Researcher: A phenylalanine, set in a helix right after a proline, stands out among the arginines of this site. It belongs to our target, a HEAT repeat protein from Ruegeria: MATVDDLRNELTDYDGRDPSVLSEIAARHEDQPWFLSSLADLAPDEEAVVSEGATWIIKAMVEKGHDFMPQDVERLVVGLDEVTAWQAQLHICQSLVHMSVPQEVEPILKQWLNPLLDAPRPFVRAWATDALCRLCDKHSDRWNVLEQMSEDKAASVRSRVRNLMTEFGER

The starting design is an 82-residue minibinder: SAALQARIEEFERLKARVDELEAKFDAATSQAAKNALLAELRPLKKQLEKLGGTVGNQFPGQEELGDEIYEAVDKIVEKENQ

In silico complex, binder last:
């Protein structure tokens, strides 16, 4: 059974717009121990819809409470520089709050997130801000990111910053 | 798609109600009237925030619509800060 290749083929049916195909793929495989690891390997795929679809399913599964194990986070981190589709970047940012990020890879994730604060898409900037703030151990570092992004030209970014400032407190 | 169109129609309904309340807010002459209007706006702000997140997260390619929704949220926040 060529699990990663078969899964990749299923993801080529994704049209980049309607996630119902992705939900069906997730429903078929969510209980399989290989599934999240295979999605992590597909996150850096050269085909945008495969990368976008794999990362969307990762996001959906961790939001439902599935464990994305530290070794899966490590697999994802290996390919991060190859994740160039903005939807895939967005999905990873949205997923990070639900993951147990190993200390060893935390600096790599912060380094990957930091340029996304200047991404051309407002939703990528907003969720990169969210993810980076949650990875910061020191409140002062977190607050510096929030203050930087509070002046963003996009309403979606400013709204997310306001919510984060409420969540973490004013200091 | 039908799901996206439903979200657009939801935004149009919420925006119309918010615009009505904001016009009343701008015309109000007492703080008590303004505070009552803010009480009506706050649940609409929450609904708009949820809708903007849903549109931006679940409908790839619709991030501009998501930003329009969040612009409506920002206008309510401006009234709250007056």
């Amino acid at each position: 059974m060529a699990t990663v290749d078969d899964l990749r083929n299923e993801l080529t049916d994704y049209d980049g717009r309607d996630p119902s195909v992705l939900s069906e793929i997730a429903a078929r495989h969510e209980d399989q121990p290989w599934f999240l690891s295979s999605l992590a390997d597909l996150a850096p795929d050269e085909e945008a819809v495969v990368s976008e679809g794999a990362t969307w399913i990762i996001k959906a599964m961790v939001e439902k409470g599935h464990d994305f194990m530290p070794q899966d986070v490590e697999r994802l981190v290996v390919g991060l520089d190859e994740v160039t589709a903005w939807q895939a970047q967005l999905h990873i940012c949205q997923s990070l709050v639900h993951m147990s990020v190993p200390q060893e890879v935390e600096p790599i994730l912060k380094q990957w997130l930091n340029p996304l604060l200047d991404a051309p898409r407002p939703f990528v900037r907003a969720w990169a801000t969210d993810a980076l703030c949650r990875l910061c151990d020191k409140h002062s570092d977190r607050w510096n990111v929030l203050e930087q992004m509070s002046e963003d030209k996009a309403a979606s970014v400013r709204s997310r910053v306001r919510n984060l400032m409420t969540e973490f407190g004013e200091r | 798609s039908a799901a996206l169109q439903a979200r657009i129609e939801e935004f149009e309904r919420l925006k119309a109600r918010v615009d009505e309340l904001e016009a009343k807010f701008d015309a109000a002459t007492s703080q008590a009237a303004k505070n009552a209007l803010l009480a009506e706006l706050r649940p609409l702000k929450k609904q708009l925030e949820k809708l903007g997140g849903t549109v931006g997260n679940q409908f790839p390619g619709q991030e501009e619509l998501g930003d329009e929704i969040y612009e409506a949220v920002d206008k309510i926040v401006e009234k709250e800060n007056q």

Modeller: Every structure and binding outcome here is computed, and none is measured. The modelled binder meets the target through the end of its second helix, the following loop and its third helix.

Researcher: Is Val77Asn bad news for predicted binding?

Modeller: Yes, predicted binding suffers. Val77, on the binder's third helix, rests against the target's Arg162. The variant has no reliable docked position, so its contacts are unknown. Arginine has a hydrocarbon stem beneath its charged tip, and valine may suit that stem better than a polar amide does.

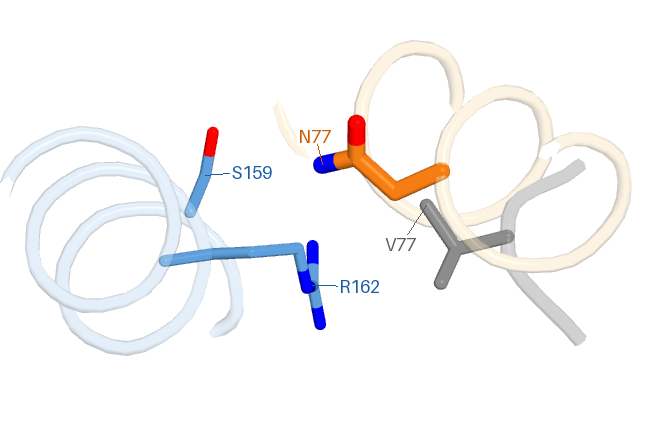
Val77Asn beside the target's Ser159 and Arg162, with the old side chain gray, the new one orange and target residues blue. Each close-up shows one of several predicted models, with close polar atoms joined by dashes; the discussion ignores those that don't recur across predictions.

Researcher: Which way does predicted affinity move with Glu49Asn?

Modeller: Downward. Glu49, on the binder's second helix, only grazes the target's Ser159 and Asn163, yet the shorter, neutral asparagine leaves the placement uncertain. Such faint contacts don't explain the result, though losing a negative charge near an arginine-rich surface could contribute.

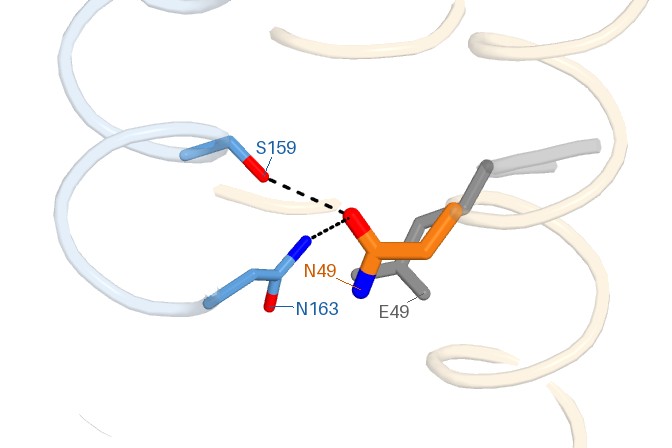
Glu49Asn with the target's Ser159 and Asn163.

Researcher: Would Asp67Asn be a step backward in the predictions?

Modeller: Yes, predicted binding worsens. Asp67, on the binder's third helix, lies against the target's Pro122 and hydrogen bonds to Ser156. With asparagine, no dependable complex emerges. The side chains are nearly the same size, so I suspect the charge matters, perhaps because a carboxylate accepts hydrogen bonds more strongly than an amide.

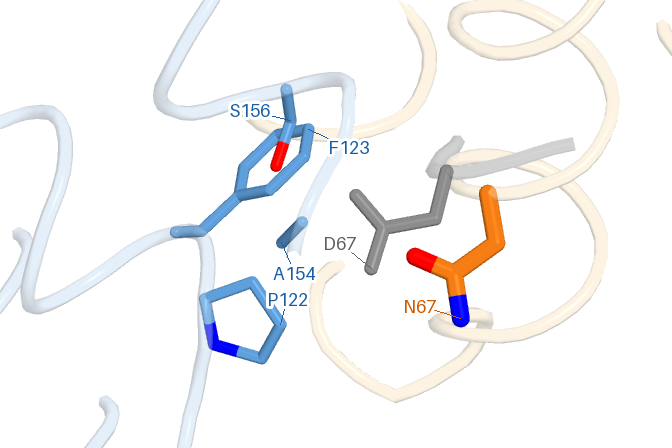
Asp67Asn, laid onto the earlier design's pose, with the target's Pro122, Phe123, Ala154 and Ser156.

Researcher: Would Asp74Gln disrupt the modelled binding?

Modeller: Yes, it is predicted to. Further along that helix, the binder's Asp74 touches the target's Ala155 and forms salt bridges with Arg158 and Arg162. The glutamine variant cannot be placed with confidence. A neutral amide can hydrogen bond to arginine but cannot balance its charge, which is the likely cost.

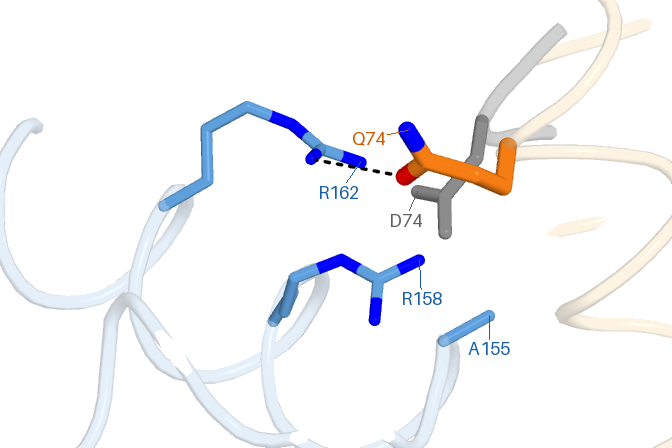
Asp74Gln with the target's Ala155, Arg158 and Arg162.

Researcher: How does Gln58Trp compare with the working design?

Modeller: It is expected to bind about as well. Gln58, on the binder's second helix, just brushes the target's Pro19. Tryptophan spreads over the target's Trp56, Lys59, Ala60 and Glu63, while the binder's Pro60 picks up contact with Pro19. Extra contact evidently need not improve a prediction, and the starting sequence remains the working design.

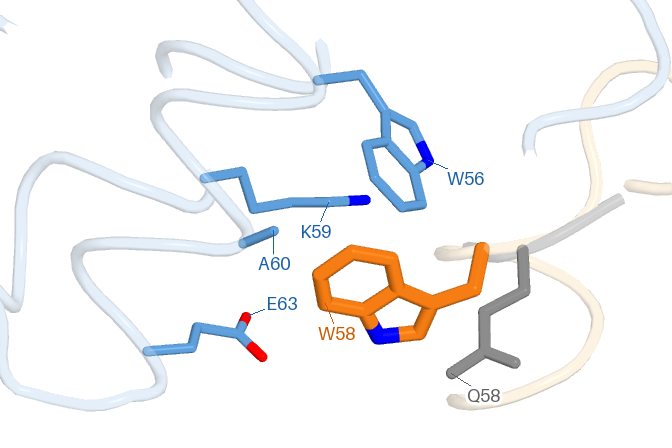
Gln58Trp with the target's Trp56, Lys59, Ala60 and Glu63.

Researcher: Describe the change in predicted affinity from Pro60Val.

Modeller: Predicted affinity falls. The binder's Pro60 sits in the loop between its second and third helices, against the target's Arg17. With valine, the docking becomes unreliable. Both residues are nonpolar, but proline's ring also restricts the backbone, so it may be holding the loop in a useful shape.

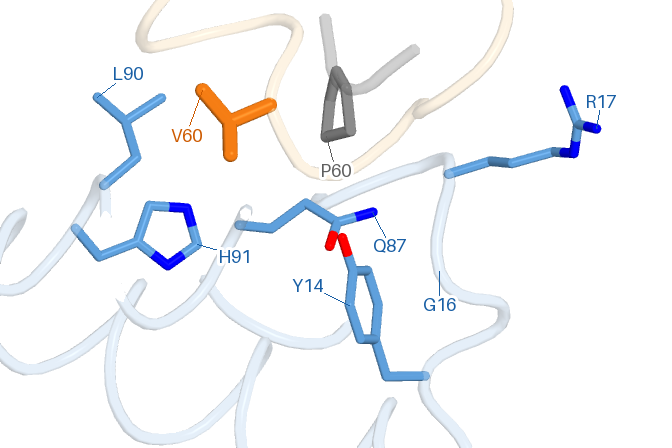
Pro60Val with the target's Tyr14, Gly16, Arg17, Gln87, Leu90 and His91.

Researcher: Is Gly56Glu bad news in the model?

Modeller: No, very good news: predicted binding rises sharply. Gly56, on the binder's second helix, has no side chain and scarcely reaches the target's Leu90 and Phe123. Glutamate lays its stem against Phe123, hydrogen bonds to Trp127 and makes a salt bridge with Arg160. It seems to suit a spot that offers an aromatic surface, a ring NH and a positive charge together.

The whole binder also shifts. Its Val55 now meets Phe123, and its Pro60 settles against the target's Trp86 and Leu90. In exchange, the binder's Glu63 leaves Trp86, its Tyr70 leaves Phe123 and its Asp74 leaves Ala155. The gain may owe something to this rearrangement as well. Gly56Glu is carried forward into the working design.

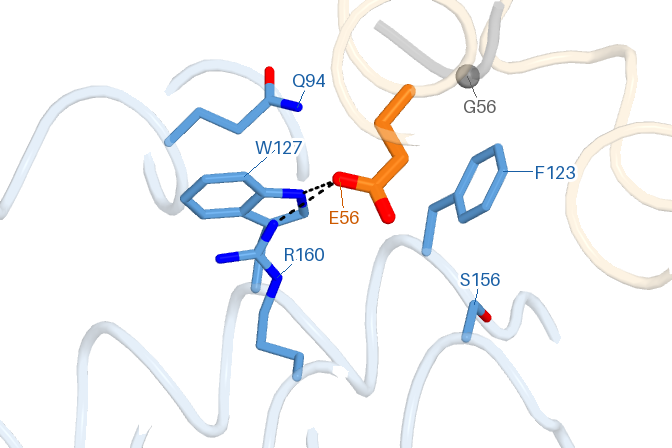
Gly56Glu with the target's Gln94, Phe123, Trp127, Ser156 and Arg160.

Researcher: Where does predicted affinity go with Glu56Met/Asn57Ser?

Modeller: Far downward. The binder's Met56 lies against the target's Phe123 and Trp127, but has neither glutamate's hydrogen bond nor its salt bridge to Arg160. Next door, Ser57 keeps asparagine's backbone hydrogen bond to the target's Lys59 and loses the bond to Gln94. Elsewhere, the binder's Val55 comes off Phe123, its Glu63 comes off Pro122, and its Glu71 loses a salt bridge to Arg158. Nonpolar contact seems a poor trade for those polar bonds, though either substitution could be responsible.

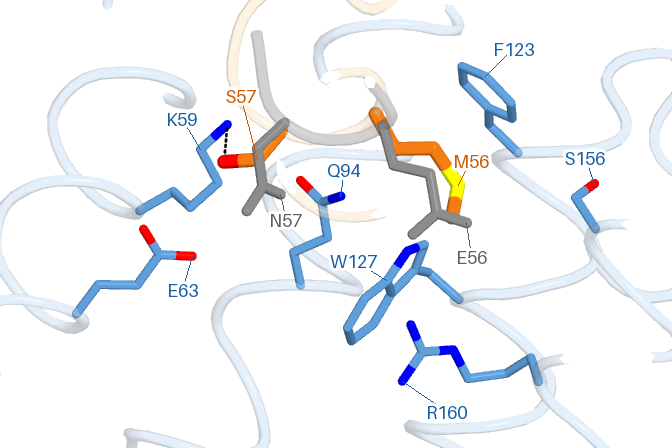
Glu56Met/Asn57Ser with the target's Lys59, Glu63, Gln94, Phe123, Trp127, Ser156 and Arg160.

Researcher: Would Asp67Asn/Tyr70Leu set the modelled binder back?

Modeller: Yes, predicted binding worsens greatly. In the working design, Asp67 only skims the target's Ala154 and Ala155, while Tyr70, a turn further along, covers Ala155, Ser156 and Ser159. The variant finds no convincing position. Leucine may cover those small residues less well than a flat ring, but Asp67Asn was already unfavorable alone in the starting design, so I cannot single out the tyrosine.

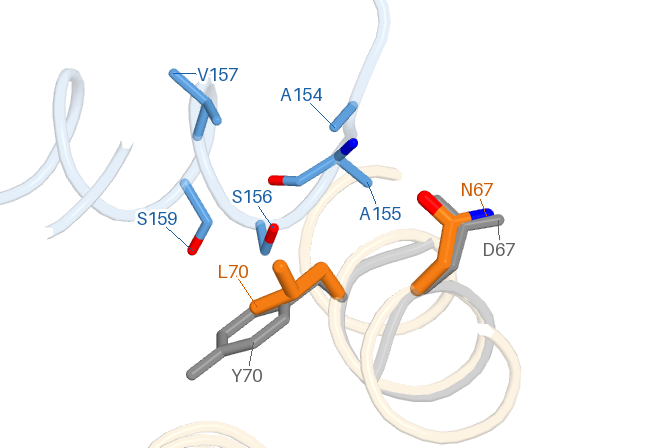
Asp67Asn/Tyr70Leu, laid onto the earlier design's pose, with the target's Ala154, Ala155, Ser156, Val157 and Ser159.

Researcher: Would Glu63Trp/Val77Ser disturb predicted binding?

Modeller: Yes, severely in the model. Glu63, early in the binder's third helix, runs along the target's Arg121, Pro122 and Phe123, and forms a salt bridge with Arg121, a loop residue. Tryptophan, for all its bulk, keeps only the Pro122 contact. The small Ser77 hardly reaches the target's Arg162, where valine sat snugly. Both ends of the helix lose contact, and either loss could matter.

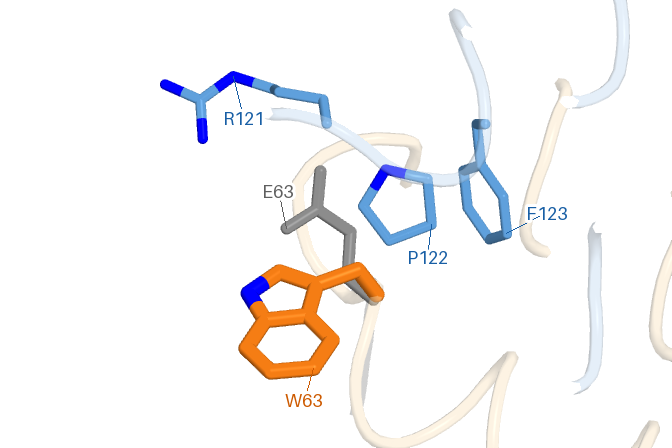
Glu63Trp with the target's Arg121, Pro122 and Phe123.

Researcher: How does Val55Leu/Glu63Lys compare with the working design?

Modeller: It is predicted to bind far more weakly. The binder's Val55 normally leans on the target's Phe123, and its Glu63 pairs with Arg121. No trustworthy arrangement appears for the variant. Lysine would bring a positive charge toward that arginine, and the larger leucine might crowd the phenylalanine, but these are inferences and their effects cannot be separated.

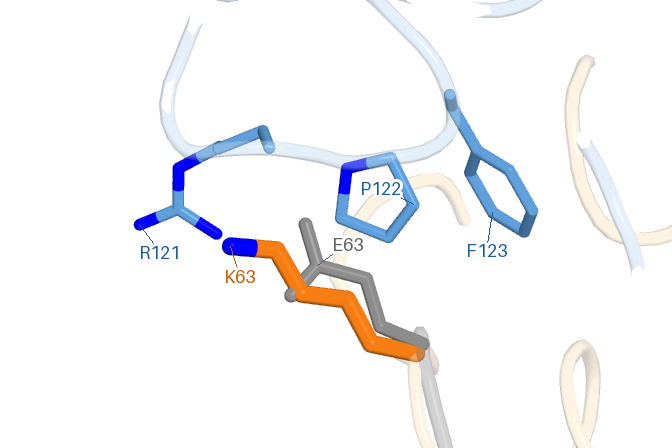
Glu63Lys, laid onto the earlier design's pose, with the target's Arg121, Pro122 and Phe123.

Researcher: What happens to predicted affinity with Glu63Val/Val77Arg?

Modeller: It falls steeply. The binder's Val63 touches the target's Pro122 but gives up Phe123 and the salt bridge to Arg121. Its Arg77 still contacts the target's Arg162 and adds a hydrogen bond to Asn163, at the price of bringing positive charges close together. The binder's Glu56 also gains packing against Trp127. The lost attraction, the new repulsion or both apparently outweigh these additions.

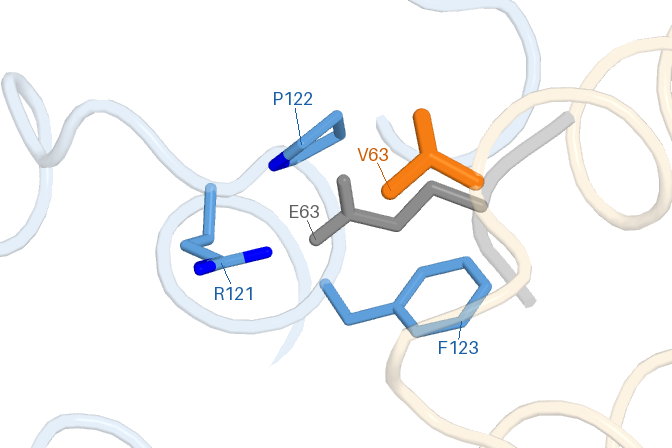
Glu63Val with the target's Arg121, Pro122 and Phe123.

Researcher: Is Glu63Asp/Asp74Glu bad news for the prediction?

Modeller: No, good news: predicted binding rises. Both binder positions stay acidic and change only in length. The shorter Asp63 keeps the salt bridge to the target's Arg121 and the contact with Pro122, while letting go of Phe123. The longer Glu74 keeps the bridge to Arg158 but drops the one to Arg162. The binder's Asn57 also loses its backbone bond to Lys59, and its Glu71 its bridge to Arg158.

Those losses don't explain an improvement. The remaining charge pairs may have better geometry, but neither substitution can be credited alone. Both are carried forward into the working design, alongside Glu56.

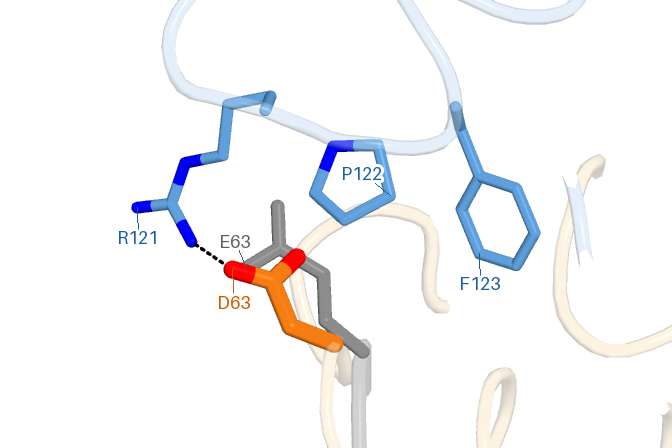
Glu63Asp with the target's Arg121, Pro122 and Phe123.

Researcher: Which direction does predicted affinity take with Glu56Leu/Asn57Gln?

Modeller: Sharply downward. The binder's Leu56 nestles among the target's Leu90, Phe123 and Trp127, but loses the hydrogen bond to Trp127 and the salt bridge to Arg160. Its Asn57 was by now only brushing Lys59 and Gln94, and Gln57 makes a backbone hydrogen bond to the target's Trp56 instead. The binder's Val55 slips off Phe123 and its Asp63 off Pro122. As with methionine, a nonpolar residue seems unable to replace glutamate, although position 57 again changes with it.

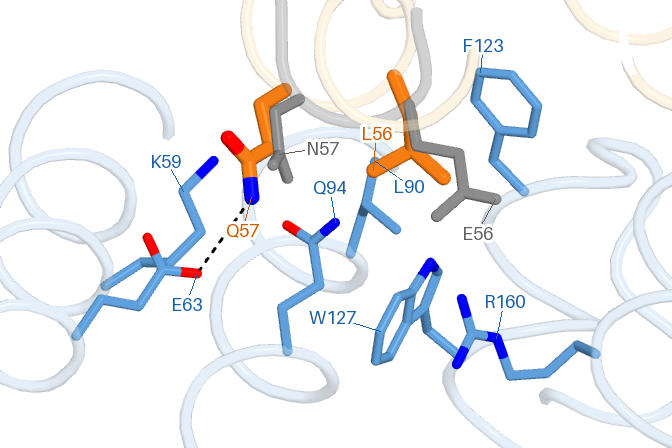
Glu56Leu/Asn57Gln with the target's Lys59, Glu63, Leu90, Gln94, Phe123, Trp127 and Arg160.

Researcher: Would Glu56Gln/Glu74Tyr be a step backward in the model?

Modeller: Yes, a large one for predicted binding. The binder's Gln56 keeps the Phe123 contact and hydrogen bonds to the target's Trp127 and Gln94, but has no salt bridge to Arg160. Its Tyr74 lies against Arg158 and Arg162 without the charge pairing. The binder's Glu71 regains its bridge to Arg158, while its Asp63 leaves Pro122. With so much contact preserved, the missing negative charges are the likeliest cause, though I can't say which counts more.

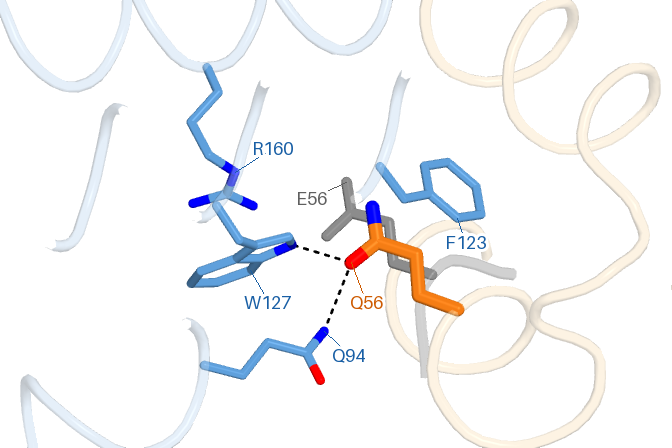
Glu56Gln with the target's Gln94, Phe123, Trp127 and Arg160.

Researcher: Would Tyr70Ile disrupt the modelled binding?

Modeller: Yes, predicted binding is badly disrupted. The binder's Tyr70 lies across the target's Ala155, Ser156 and Ser159, and with isoleucine the complex has no credible placement. This substitution comes alone, so it isolates the position. Those small target side chains probably leave a shallow surface that a broad ring covers better than a branched chain, which also fits the leucine variant.

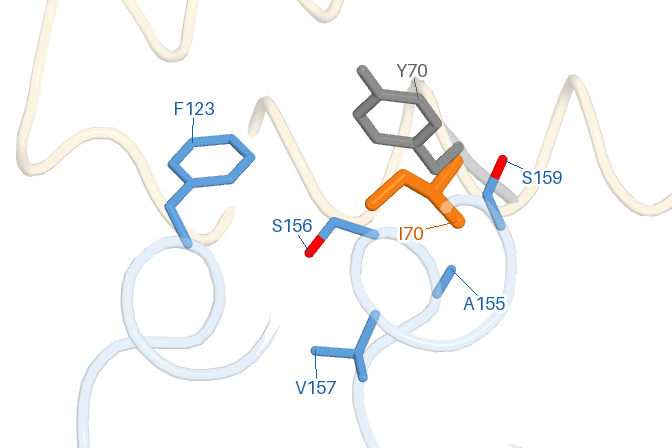
Tyr70Ile, laid onto the earlier design's pose, with the target's Phe123, Ala155, Ser156, Val157 and Ser159.

Researcher: Which design comes out best overall?

Modeller: The one carrying Gly56Glu/Glu63Asp/Asp74Glu. Its interface is confidently modelled, and it is predicted to bind far better than the start: SAALQARIEEFERLKARVDELEAKFDAATSQAAKNALLAELRPLKKQLEKLGGTVENQFPGQDELGDEIYEAVEKIVEKENQ

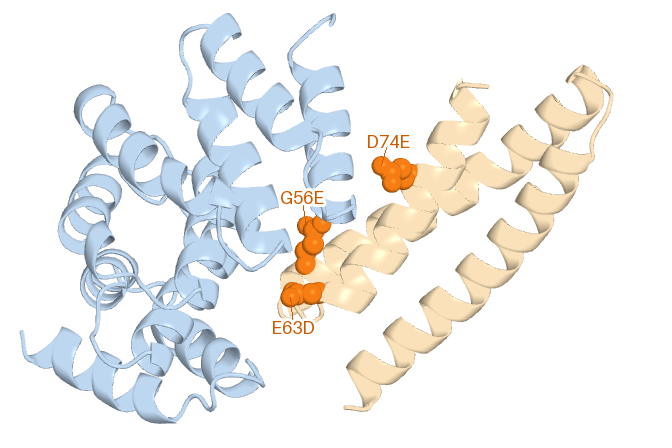
The whole final complex, with the target pale blue, the binder pale orange and side chains that differ from the start as orange spheres.

Researcher: So what does this target want from a binder?

Modeller: The predictions favor acids placed against its arginines. The clearest case is the binder's Glu56, which reaches the target's Phe123, Trp127 and Arg160 at once. The binder's Asp63 facing Arg121 and Glu74 facing Arg158 are favored as a pair. Its Asp67, which ends up hydrogen bonded to the backbone of Ala155, and its peripheral Glu49 also look best left acidic.

Around those charges, the predictions favor the binder's Tyr70 over the target's Ala155, Ser156 and Ser159, its Pro60 against Trp86 and Leu90, and its Val77 against Arg162. The binder's Val55 on Phe123 and Glu71 on Ala155 complete the interface, though neither is varied alone.

They argue against neutralizing those acids, bringing positive charge near the arginines, or swapping the tyrosine's ring for a branched chain. Bulk added just for contact is no shortcut either, since tryptophan at binder position 58 touches more of the target and leaves predicted binding about where it was.